# Changes to an antibody Fv against excisionase

The target was excisionase from Bdellovibrionota, possibly a single domain of the protein. Excisionases are generally small DNA-binding proteins that assist site-specific recombination. The binder was an antibody Fv, a VH paired with a VL.

Target, excisionase: MIETTTERILLNSKELAIKLGVPVNTVYYWVSKNEIPYIKAGKHNRFDYEEVMAYFKQKTQKREFK

Starting design, VH and VL: VH: QVQLQESGPGLVKPSETLSLTCTVSGGSIDDPLLFWGWIRQPPGKGLEWIGSILRSGITWYNPSLKSRVTISVDTSKNQFSLKMNSMTAADTAVYYCARLALAFDDDPNKPPLQYFDYWGQGTLVTVSS VL: QSALTQPPSVSGAPGQRVAISCTGSSADIGGSSPVHWYQQLPRTAPKLLIYGNSKRPSGVPDRFSGSQSGTSASLVITGLQPEDEADYFCQSLESSLAALVFGTGTKVTVL

In silico complex, binder last:
Amino acid sequence: MIETTTERILLNSKELAIKLGVPVNTVYYWVSKNEIPYIKAGKHNRFDYEEVMAYFKQKTQKREFK
Amino acid sequence: QVQLQESGPGLVKPSETLSLTCTVSGGSIDDPLLFWGWIRQPPGKGLEWIGSILRSGITWYNPSLKSRVTISVDTSKNQFSLKMNSMTAADTAVYYCARLALAFDDDPNKPPLQYFDYWGQGTLVTVSS
Amino acid sequence: QSALTQPPSVSGAPGQRVAISCTGSSADIGGSSPVHWYQQLPRTAPKLLIYGNSKRPSGVPDRFSGSQSGTSASLVITGLQPEDEADYFCQSLESSLAALVFGTGTKVTVL
């Protein structure tokens, strides 16, 4: 099922780190390893919070089957 | 299944450095969404989070302890370690290593979850002259 | 720095209901940071009991339940059993410092 939202939140790395409850260097690390979805906007990265949540949820569900 | 085991000396002299290692088995420490943490509990008292580390070496410390704590990771040995400088009698405690999971609710409007899902058995560290 | 506040002890007879409060502030529980609960049996390591305010891991009986409202969370044990005699700790995230905080702990005594 595809869920359509009427509102999109684009965050910078610091804003995302606050919402996830992690140090911002963790977000920088995930980006550097291509381990988090991001949008490259020139020198800066932007994050769709719902896309990040869905990506991490999928990754953590796969861990349960190991 | 994932198991964690603390190792290190049980007796430390005042002003010296505590050094503990946690060995992880039954699972890999090399995961981008797991943090590896140290928690302590003085005898008969509550739990205090010391800090956590990601597989990359990025650390996350309790601000009250940050000045004397170093946590490190060795993914090739599937281990992470704690060093705590300038030990005093107040640092006598059982020290636990634990896995800190980052998890997500089915409801996307709910915030992510951070909780300790696997714990080591704990090791008593006594600070005595 | 700040711990979440719990009553030092609660007690009940077998079969009774006990509740343990966990009180924080707008910086943690009141800021929608989820609450997790750990059971620590005598002389053992803590074990995850409840996560995400109200979810039970596999193997935890349904007589354990959790809830959150405002700046407080609650753990309820119904049908109290002798093996429930343990220390119980809540835990949340203090978002301004990205710091994990535990509650002060509650000893449950089964009479």

Nothing here was measured at the bench: structures were computed, and each effect was called from a structure prediction model's own score for the interface. Each candidate was built on the working design, meaning the best one so far. Residues are numbered sequentially along each chain.

## The site

In the starting model, VH did most of the work. Leu33, Phe35, Leu54, Ile58 and Leu102 packed around the target's Val22, Asn25, Thr26, Tyr29 and Trp30, with Leu33 also reaching Phe56 and Thr60. Phe104 lay against Met53, Phe56 and Lys57. Charge framed this greasy centre: VH Asp31 paired with the target's Arg63, VH Arg55 with Glu35, and VH Asp106 with Lys57. The side chain of VH Gln114 hydrogen-bonded to the backbone of Leu20 and Gly21, and VL Leu93 packed on Gly21.

## VH Leu33 to Phe

Leu33, in CDR-H1, packed on the target's Trp30, Phe56 and Thr60. Consider the change to Phe: relative to the working design, predicted affinity was neither raised nor lowered, and Leu33 stayed. Phe33 kept Trp30 and Phe56, gained Glu35 and Lys59, and lost Thr60. One greasy side chain probably stood in for another.

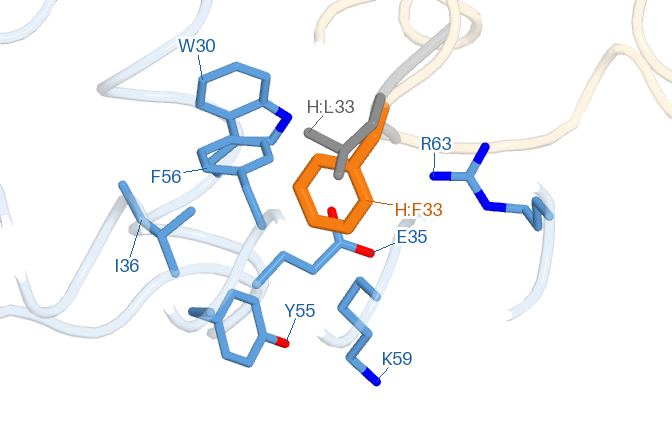
VH Leu33 to Phe beside target residues Trp30, Phe56 and Lys59, with the old side chain in gray, the new one in orange and the target in blue. Only one of the repeated predictions is pictured each time, with dashes for its possible hydrogen bonds; the text goes by what most predictions agree on, which may be fewer bonds.

## VH Leu102 to Ile

Leu102, in CDR-H3, packed on the target's Trp30. For the Ile102 candidate, predicted binding declined, so Leu102 was kept. The model could not place Ile102 reliably. As both residues are hydrophobic and equal in size, the difference may lie in side-chain shape.

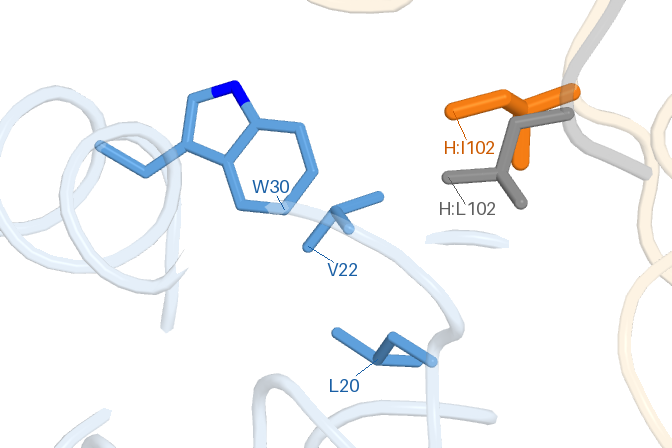
VH Leu102 to Ile, drawn with target residues Leu20, Val22 and Trp30.

## VH Leu102 to Glu

The same Leu102, still against Trp30, was next exchanged for an acid. Per the model, binding moved downward relative to the working design, and the change was dropped. No trustworthy position emerged for Glu102. A negative charge is probably a poor replacement for a greasy contact with Trp30.

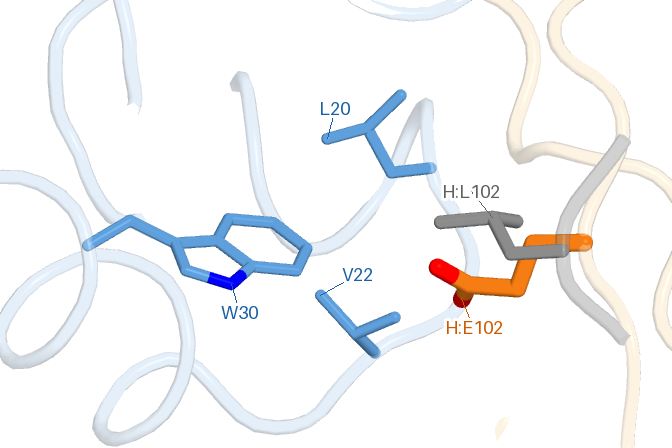
VH Leu102 to Glu, laid onto the earlier design's pose, with target residues Leu20, Val22 and Trp30.

## VH Ser56 to Thr

Ser56, in CDR-H2, packed on the target's Tyr29. With Thr in its place, the binder was expected to bind the target worse, and Ser56 remained. Thr56 had no dependable placement, so the contacts do not explain the drop; the added bulk of Thr is one possible cause.

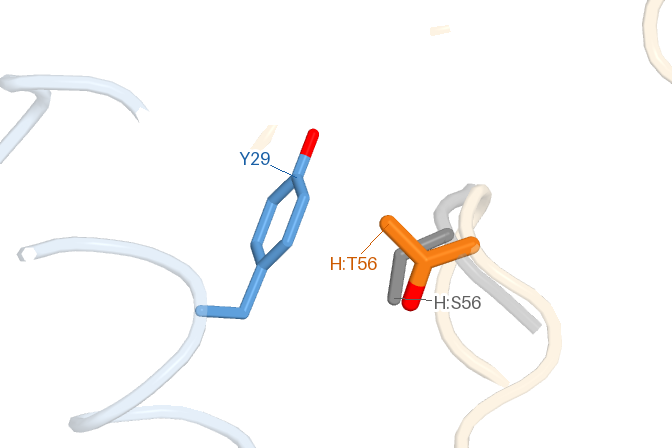
VH Ser56 to Thr beside the target's Tyr29.

## VH Leu102 to Ser

Leu102 against Trp30 was tested once more, this time with a small polar residue. Of the two, the working design was the predicted better binder, by a wide margin, and Leu102 stayed. Ser102 could not be positioned with confidence. It probably offers too little greasy surface to Trp30.

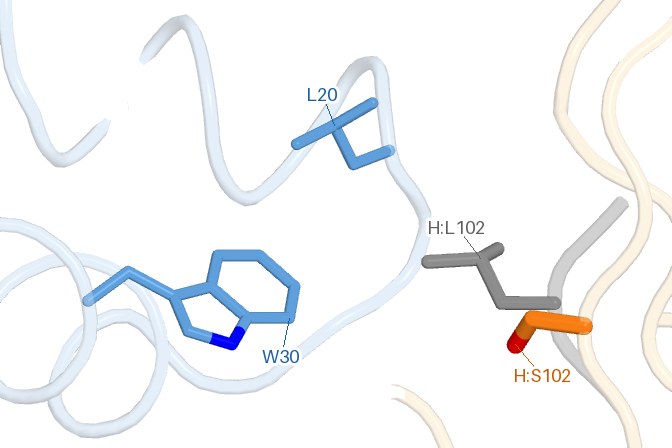
VH Leu102 to Ser, with target residues Leu20 and Trp30.

## VH Phe35 to Asn

Phe35, in CDR-H1, packed on the target's Val22 and Thr26. In the Asn35 candidate, predicted recognition of the target was far poorer than in the working design, and Phe35 was retained. The model gave no reliable location for Asn35. A smaller, polar side chain likely suits Val22 badly.

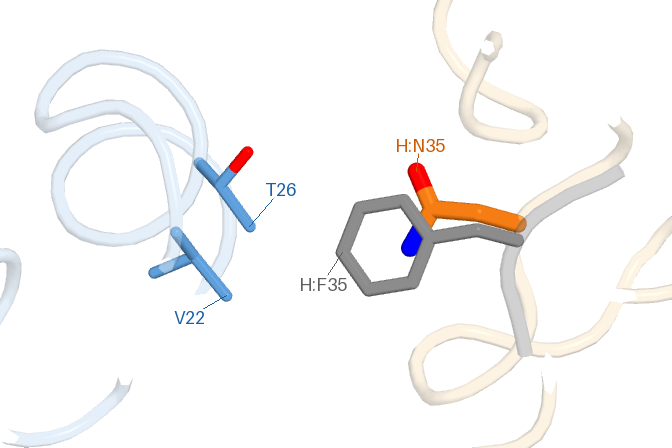
VH Phe35 to Asn near target residues Val22 and Thr26.

## VH Leu54 to Arg with VH Ile58 to Val

Both positions lie in CDR-H2. Leu54 packed on the target's Tyr29, and Ile58 on Asn25 and Tyr29. Consider the two changes together: predicted affinity was lowered sharply relative to the working design, and neither was kept. Neither new residue was placed with confidence. Arg54 brings charge to a greasy contact and Val58 is slightly smaller than Ile, but the pair cannot be separated.

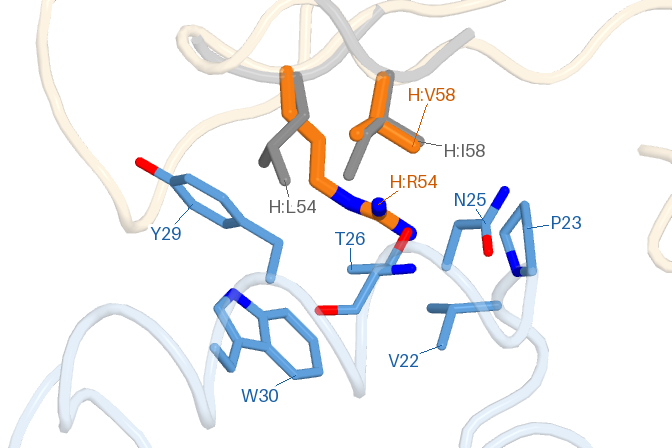
VH Leu54 to Arg and Ile58 to Val, laid onto the earlier design's pose, around target residues Asn25, Thr26 and Tyr29.

## VH Phe35 to Tyr with VH Asp105 to Gln

Phe35 still packed on Val22 and Thr26, while Asp105, in CDR-H3, only grazed the target's Lys57. For this double candidate, predicted binding declined, and both original residues stayed. Neither replacement had a pose worth trusting. Tyr adds a polar hydroxyl and Gln removes a negative charge near Lys57; either could have contributed.

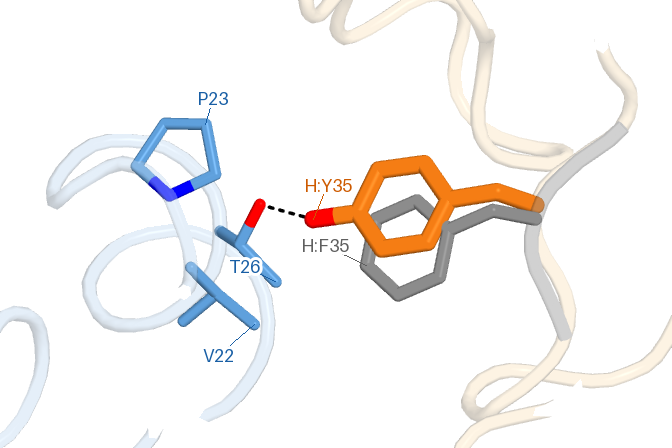
VH Phe35 to Tyr, with target residues Val22, Pro23 and Thr26.

## VH Pro32 to Ser with VH Phe104 to Val

Pro32, in CDR-H1, made a backbone hydrogen bond to the target's Trp30 and packed on Glu35. Phe104, in CDR-H3, packed on Met53, Phe56 and Lys57. Per the model, binding moved upward relative to the working design, and both changes were carried forward. Ser32 kept the backbone bond and added a hydrogen bond to Glu35; Val104 kept all three of its contacts. Nearby, Leu33 gained Lys59, Leu102 moved from Trp30 to Phe56, and Lys110 made a backbone hydrogen bond to Tyr49, though Asp106 lost its salt bridge with Lys57. A smaller residue at 104 may have let the loop settle differently, but the credit belongs to the pair.

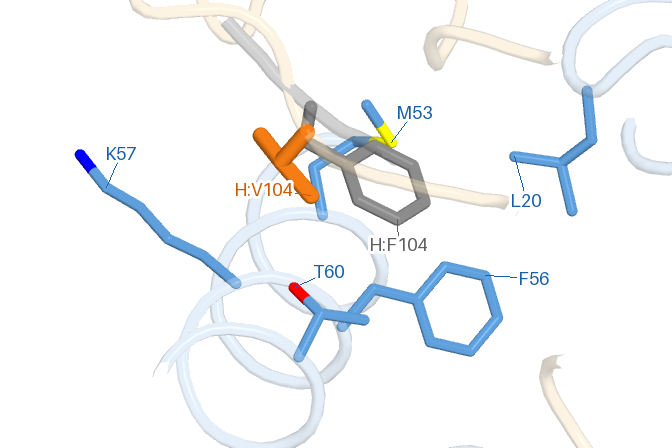
VH Phe104 to Val, with target residues Met53, Phe56 and Lys57.

## VH Leu34 to Asp with VL Ser95 to Asn

VH Leu34, in CDR-H1, packed on the target's Arg63. VL Ser95, in CDR-L3, lightly brushed Ile18 and Gly21. With both changes made, the binder was expected to bind the target much worse, and neither was adopted. Both new residues lacked a credible placement. Asp34 might have been expected to attract Arg63, so the contacts leave this loss unexplained.

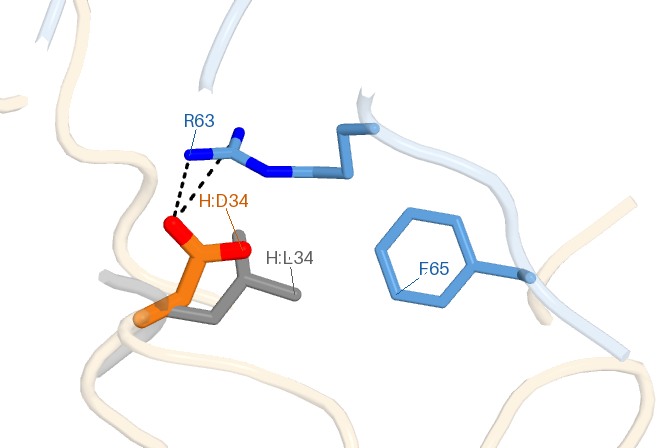
VH Leu34 to Asp, with target residues Arg63 and Phe65.

## VH Leu102 to Gly

In the working design, Leu102 now packed on the target's Phe56. Of the two, the working design was the predicted better binder by a large margin, and Leu102 stayed. Gly102 was not confidently placed. Having no side chain, Gly probably left Phe56 without its greasy partner.

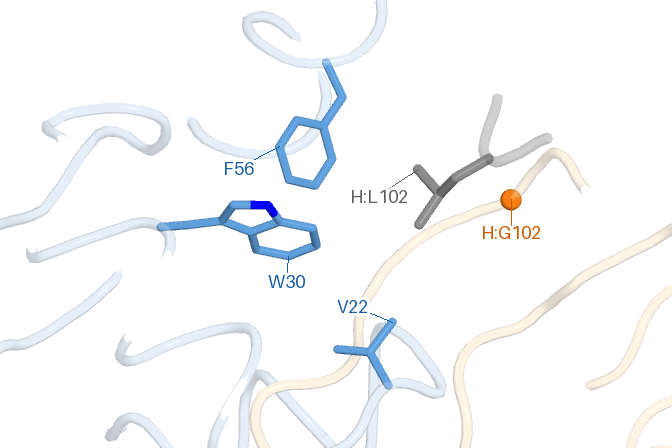
VH Leu102 to Gly, laid onto the earlier design's pose, with target residues Val22, Trp30 and Phe56.

## VH Leu34 to Arg with VH Arg55 to Lys

Leu34 packed on the target's Arg63. Arg55, in CDR-H2, hydrogen-bonded to Tyr29 and formed a salt bridge with Glu35. In the double candidate, predicted recognition was poorer than in the working design, and both changes were discarded. Arg34 held no lasting contact, and Lys55 merely skimmed Tyr29. Like charges at Arg34 and Arg63, the lost salt bridge, or both may be to blame.

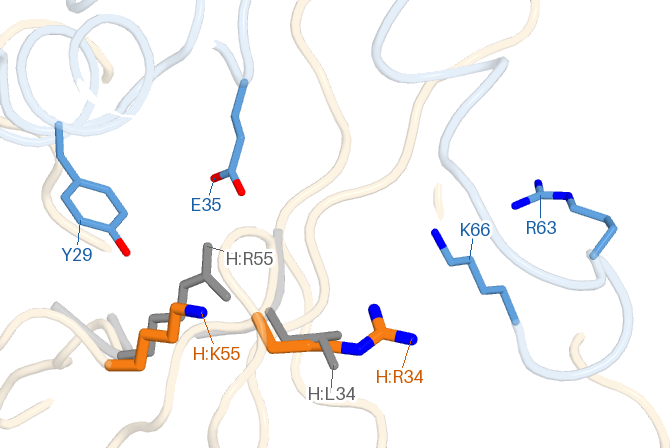
VH Leu34 to Arg and Arg55 to Lys, with target residues Tyr29, Glu35 and Arg63.

## VH Leu33 to Asn

Leu33 now packed on the target's Trp30, Phe56, Lys59 and Thr60. Consider Asn33: relative to the working design, predicted affinity was lowered, and Leu33 stayed. Asn33 kept only Phe56 and Lys59, while Phe35 gained Val22. A polar side chain is probably a weak partner for Trp30.

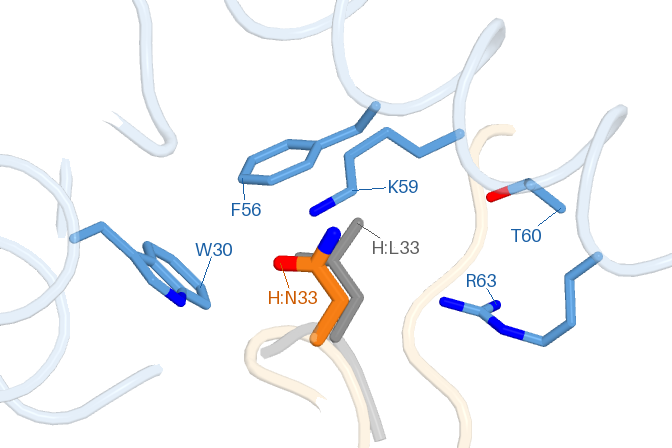
VH Leu33 to Asn among target residues Trp30, Phe56, Lys59 and Thr60.

## VH Phe35 to Ile

Phe35 now packed on the target's Thr26 and Trp30. For the Ile35 candidate, predicted binding declined, and Phe35 was kept. Ile35 settled into no stable contact; Leu54 swapped Tyr29 for Thr26, and Arg55 lost its salt bridge with Glu35. Ile is greasy but smaller and not aromatic, which may be why it could not replace Phe.

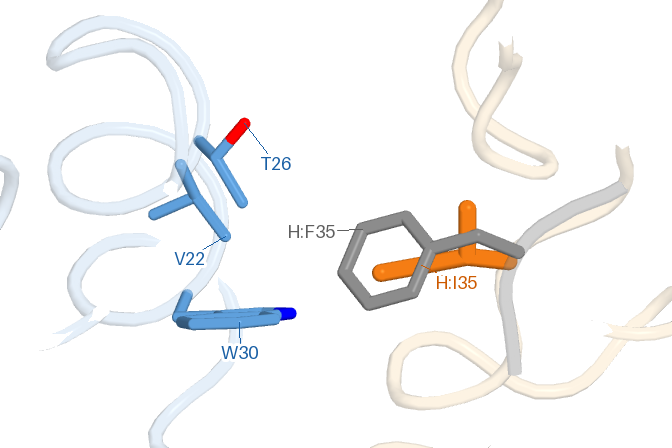
VH Phe35 to Ile, with target residues Val22, Thr26 and Trp30.

## VH Leu54 to Phe

Leu54 packed on the target's Tyr29. Per the model, binding moved upward relative to the working design, and Phe54 was carried forward. It packed on Thr26, Tyr29 and Trp30. Elsewhere Ile58 exchanged Tyr29 for Pro23, and the hydrogen bonds from Ser32 to Glu35 and from Arg55 to Tyr29 were lost. The larger aromatic surface probably outweighed those losses.

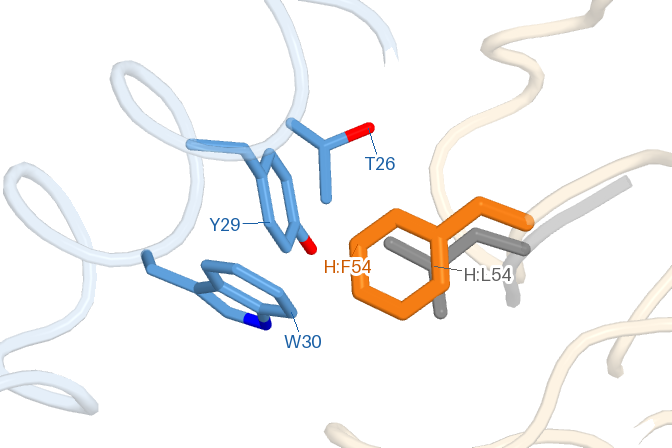
VH Leu54 to Phe against target residues Thr26, Tyr29 and Trp30.

## VH Tyr115 to Leu

Tyr115, in CDR-H3, had only a marginal contact with the target's Glu64. With Leu there, the binder was expected to bind the target better, and the change was carried forward. Leu115 packed on Phe65, as did VH Ala103, VH Asp117 and VL Leu48, while VH Leu34 let go of Arg63. A greasy side chain probably suits Phe65 well.

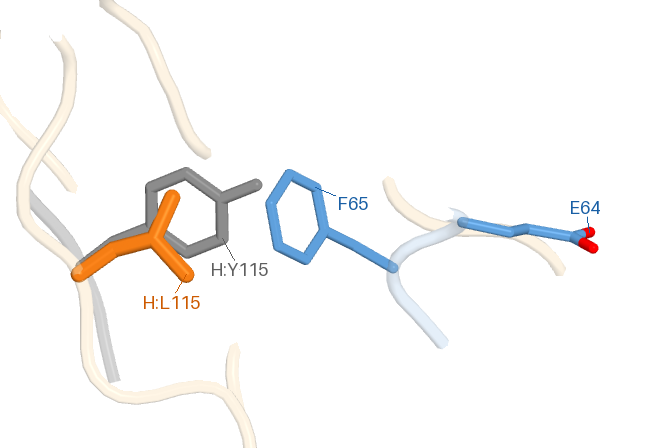
VH Tyr115 to Leu, with target residues Glu64 and Phe65.

## VH Phe54 to Leu with VH Val104 to Phe

Phe54 packed on the target's Thr26 and Tyr29, and Val104 on Met53, Phe56 and Lys57. Both changes restored the starting residues. Of the two, the working design was the predicted better binder by a wide margin, so Phe54 and Val104 stayed. Leu54 kept only Tyr29. Phe104 added Thr60 to its contacts, yet Leu102 lost Phe56. The smaller Leu54 may account for part of the loss, but the two effects were not separated.

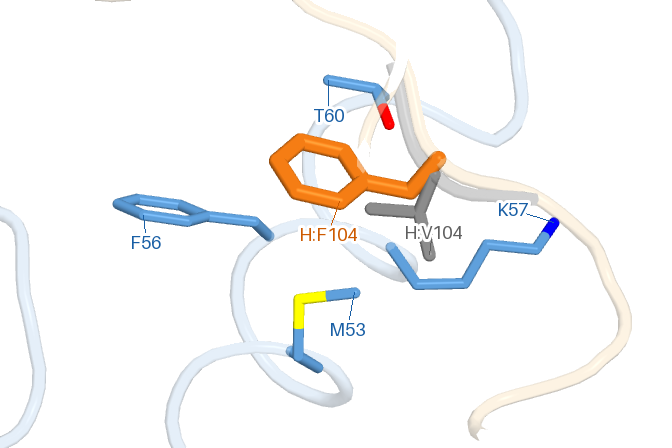
VH Val104 to Phe among target residues Met53, Phe56, Lys57 and Thr60.

## VH Leu34 to Phe with VH Val104 to Tyr

Leu34 by now hardly met the target's Arg63, and Val104 packed as before. In the double candidate, predicted recognition was poorer than in the working design, and neither change was kept. Phe34 packed on Arg63, and Tyr104 made a backbone hydrogen bond to Thr60 but lost Phe56. Leu33 also lost Trp30 and Thr60. The bulkier pair may have disturbed Leu33's packing.

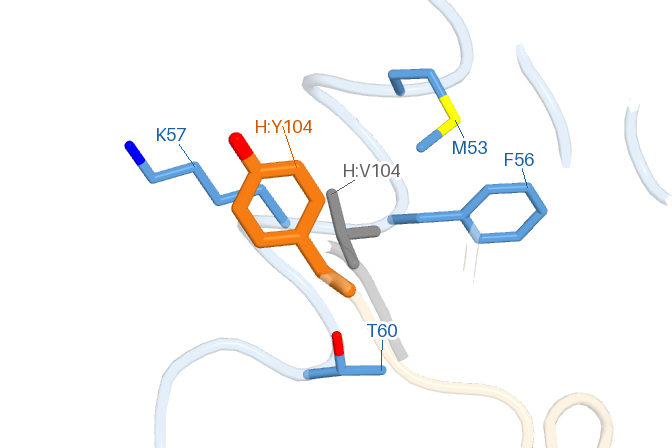
VH Val104 to Tyr, with target residues Met53, Phe56, Lys57 and Thr60.

## The final design

The best design overall carried Ser32, Phe54, Val104 and Leu115 in VH, with VL unchanged. It was predicted to bind far better than the start, through a confidently modelled interface.

Final design, VH and VL: VH: QVQLQESGPGLVKPSETLSLTCTVSGGSIDDSLLFWGWIRQPPGKGLEWIGSIFRSGITWYNPSLKSRVTISVDTSKNQFSLKMNSMTAADTAVYYCARLALAVDDDPNKPPLQLFDYWGQGTLVTVSS VL: QSALTQPPSVSGAPGQRVAISCTGSSADIGGSSPVHWYQQLPRTAPKLLIYGNSKRPSGVPDRFSGSQSGTSASLVITGLQPEDEADYFCQSLESSLAALVFGTGTKVTVL

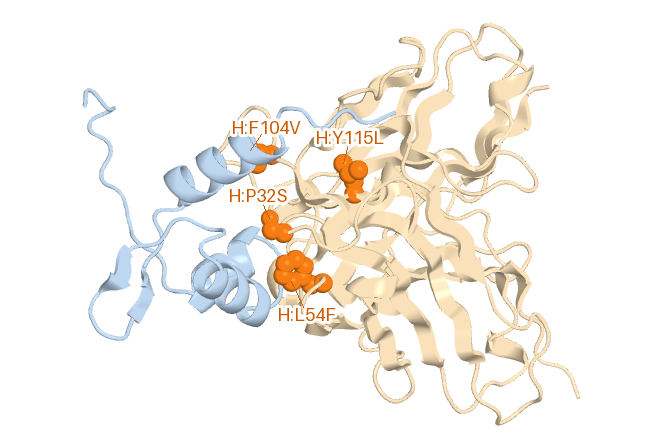
The whole final complex, with the target in pale blue, the binder in pale orange and the side chains that differ from the start as orange spheres.

## What this target wants from a binder

The predictions favor a greasy VH surface over Thr26, Tyr29, Trp30 and Phe56. Position 33 wants a hydrophobic side chain: Leu and Phe ranked alike, while Asn fell behind. Position 35 favors Phe; Asn and Ile each lost, and Tyr lost alongside a second change. Position 102 favors Leu specifically, since Ile, Glu, Ser and Gly all ranked lower. At 54, aromatic Phe beat Leu, and Arg failed in a pair.

At 104, compact Val looks preferable to Phe or Tyr, though it was always tested with another change. Leu115 suits Phe65, which VL Leu48, Tyr51 and Pro57 also pack on in the final model.

At the edge, keeping Arg55 opposite Glu35 seems wise, though Lys was tried there only in a pair. Ser56 is best left alone. Leu34 is a cautious choice near Arg63, as Asp, Arg and Phe all fared worse, each in company. Above all, the predictions advise against putting polar or charged side chains into the greasy centre.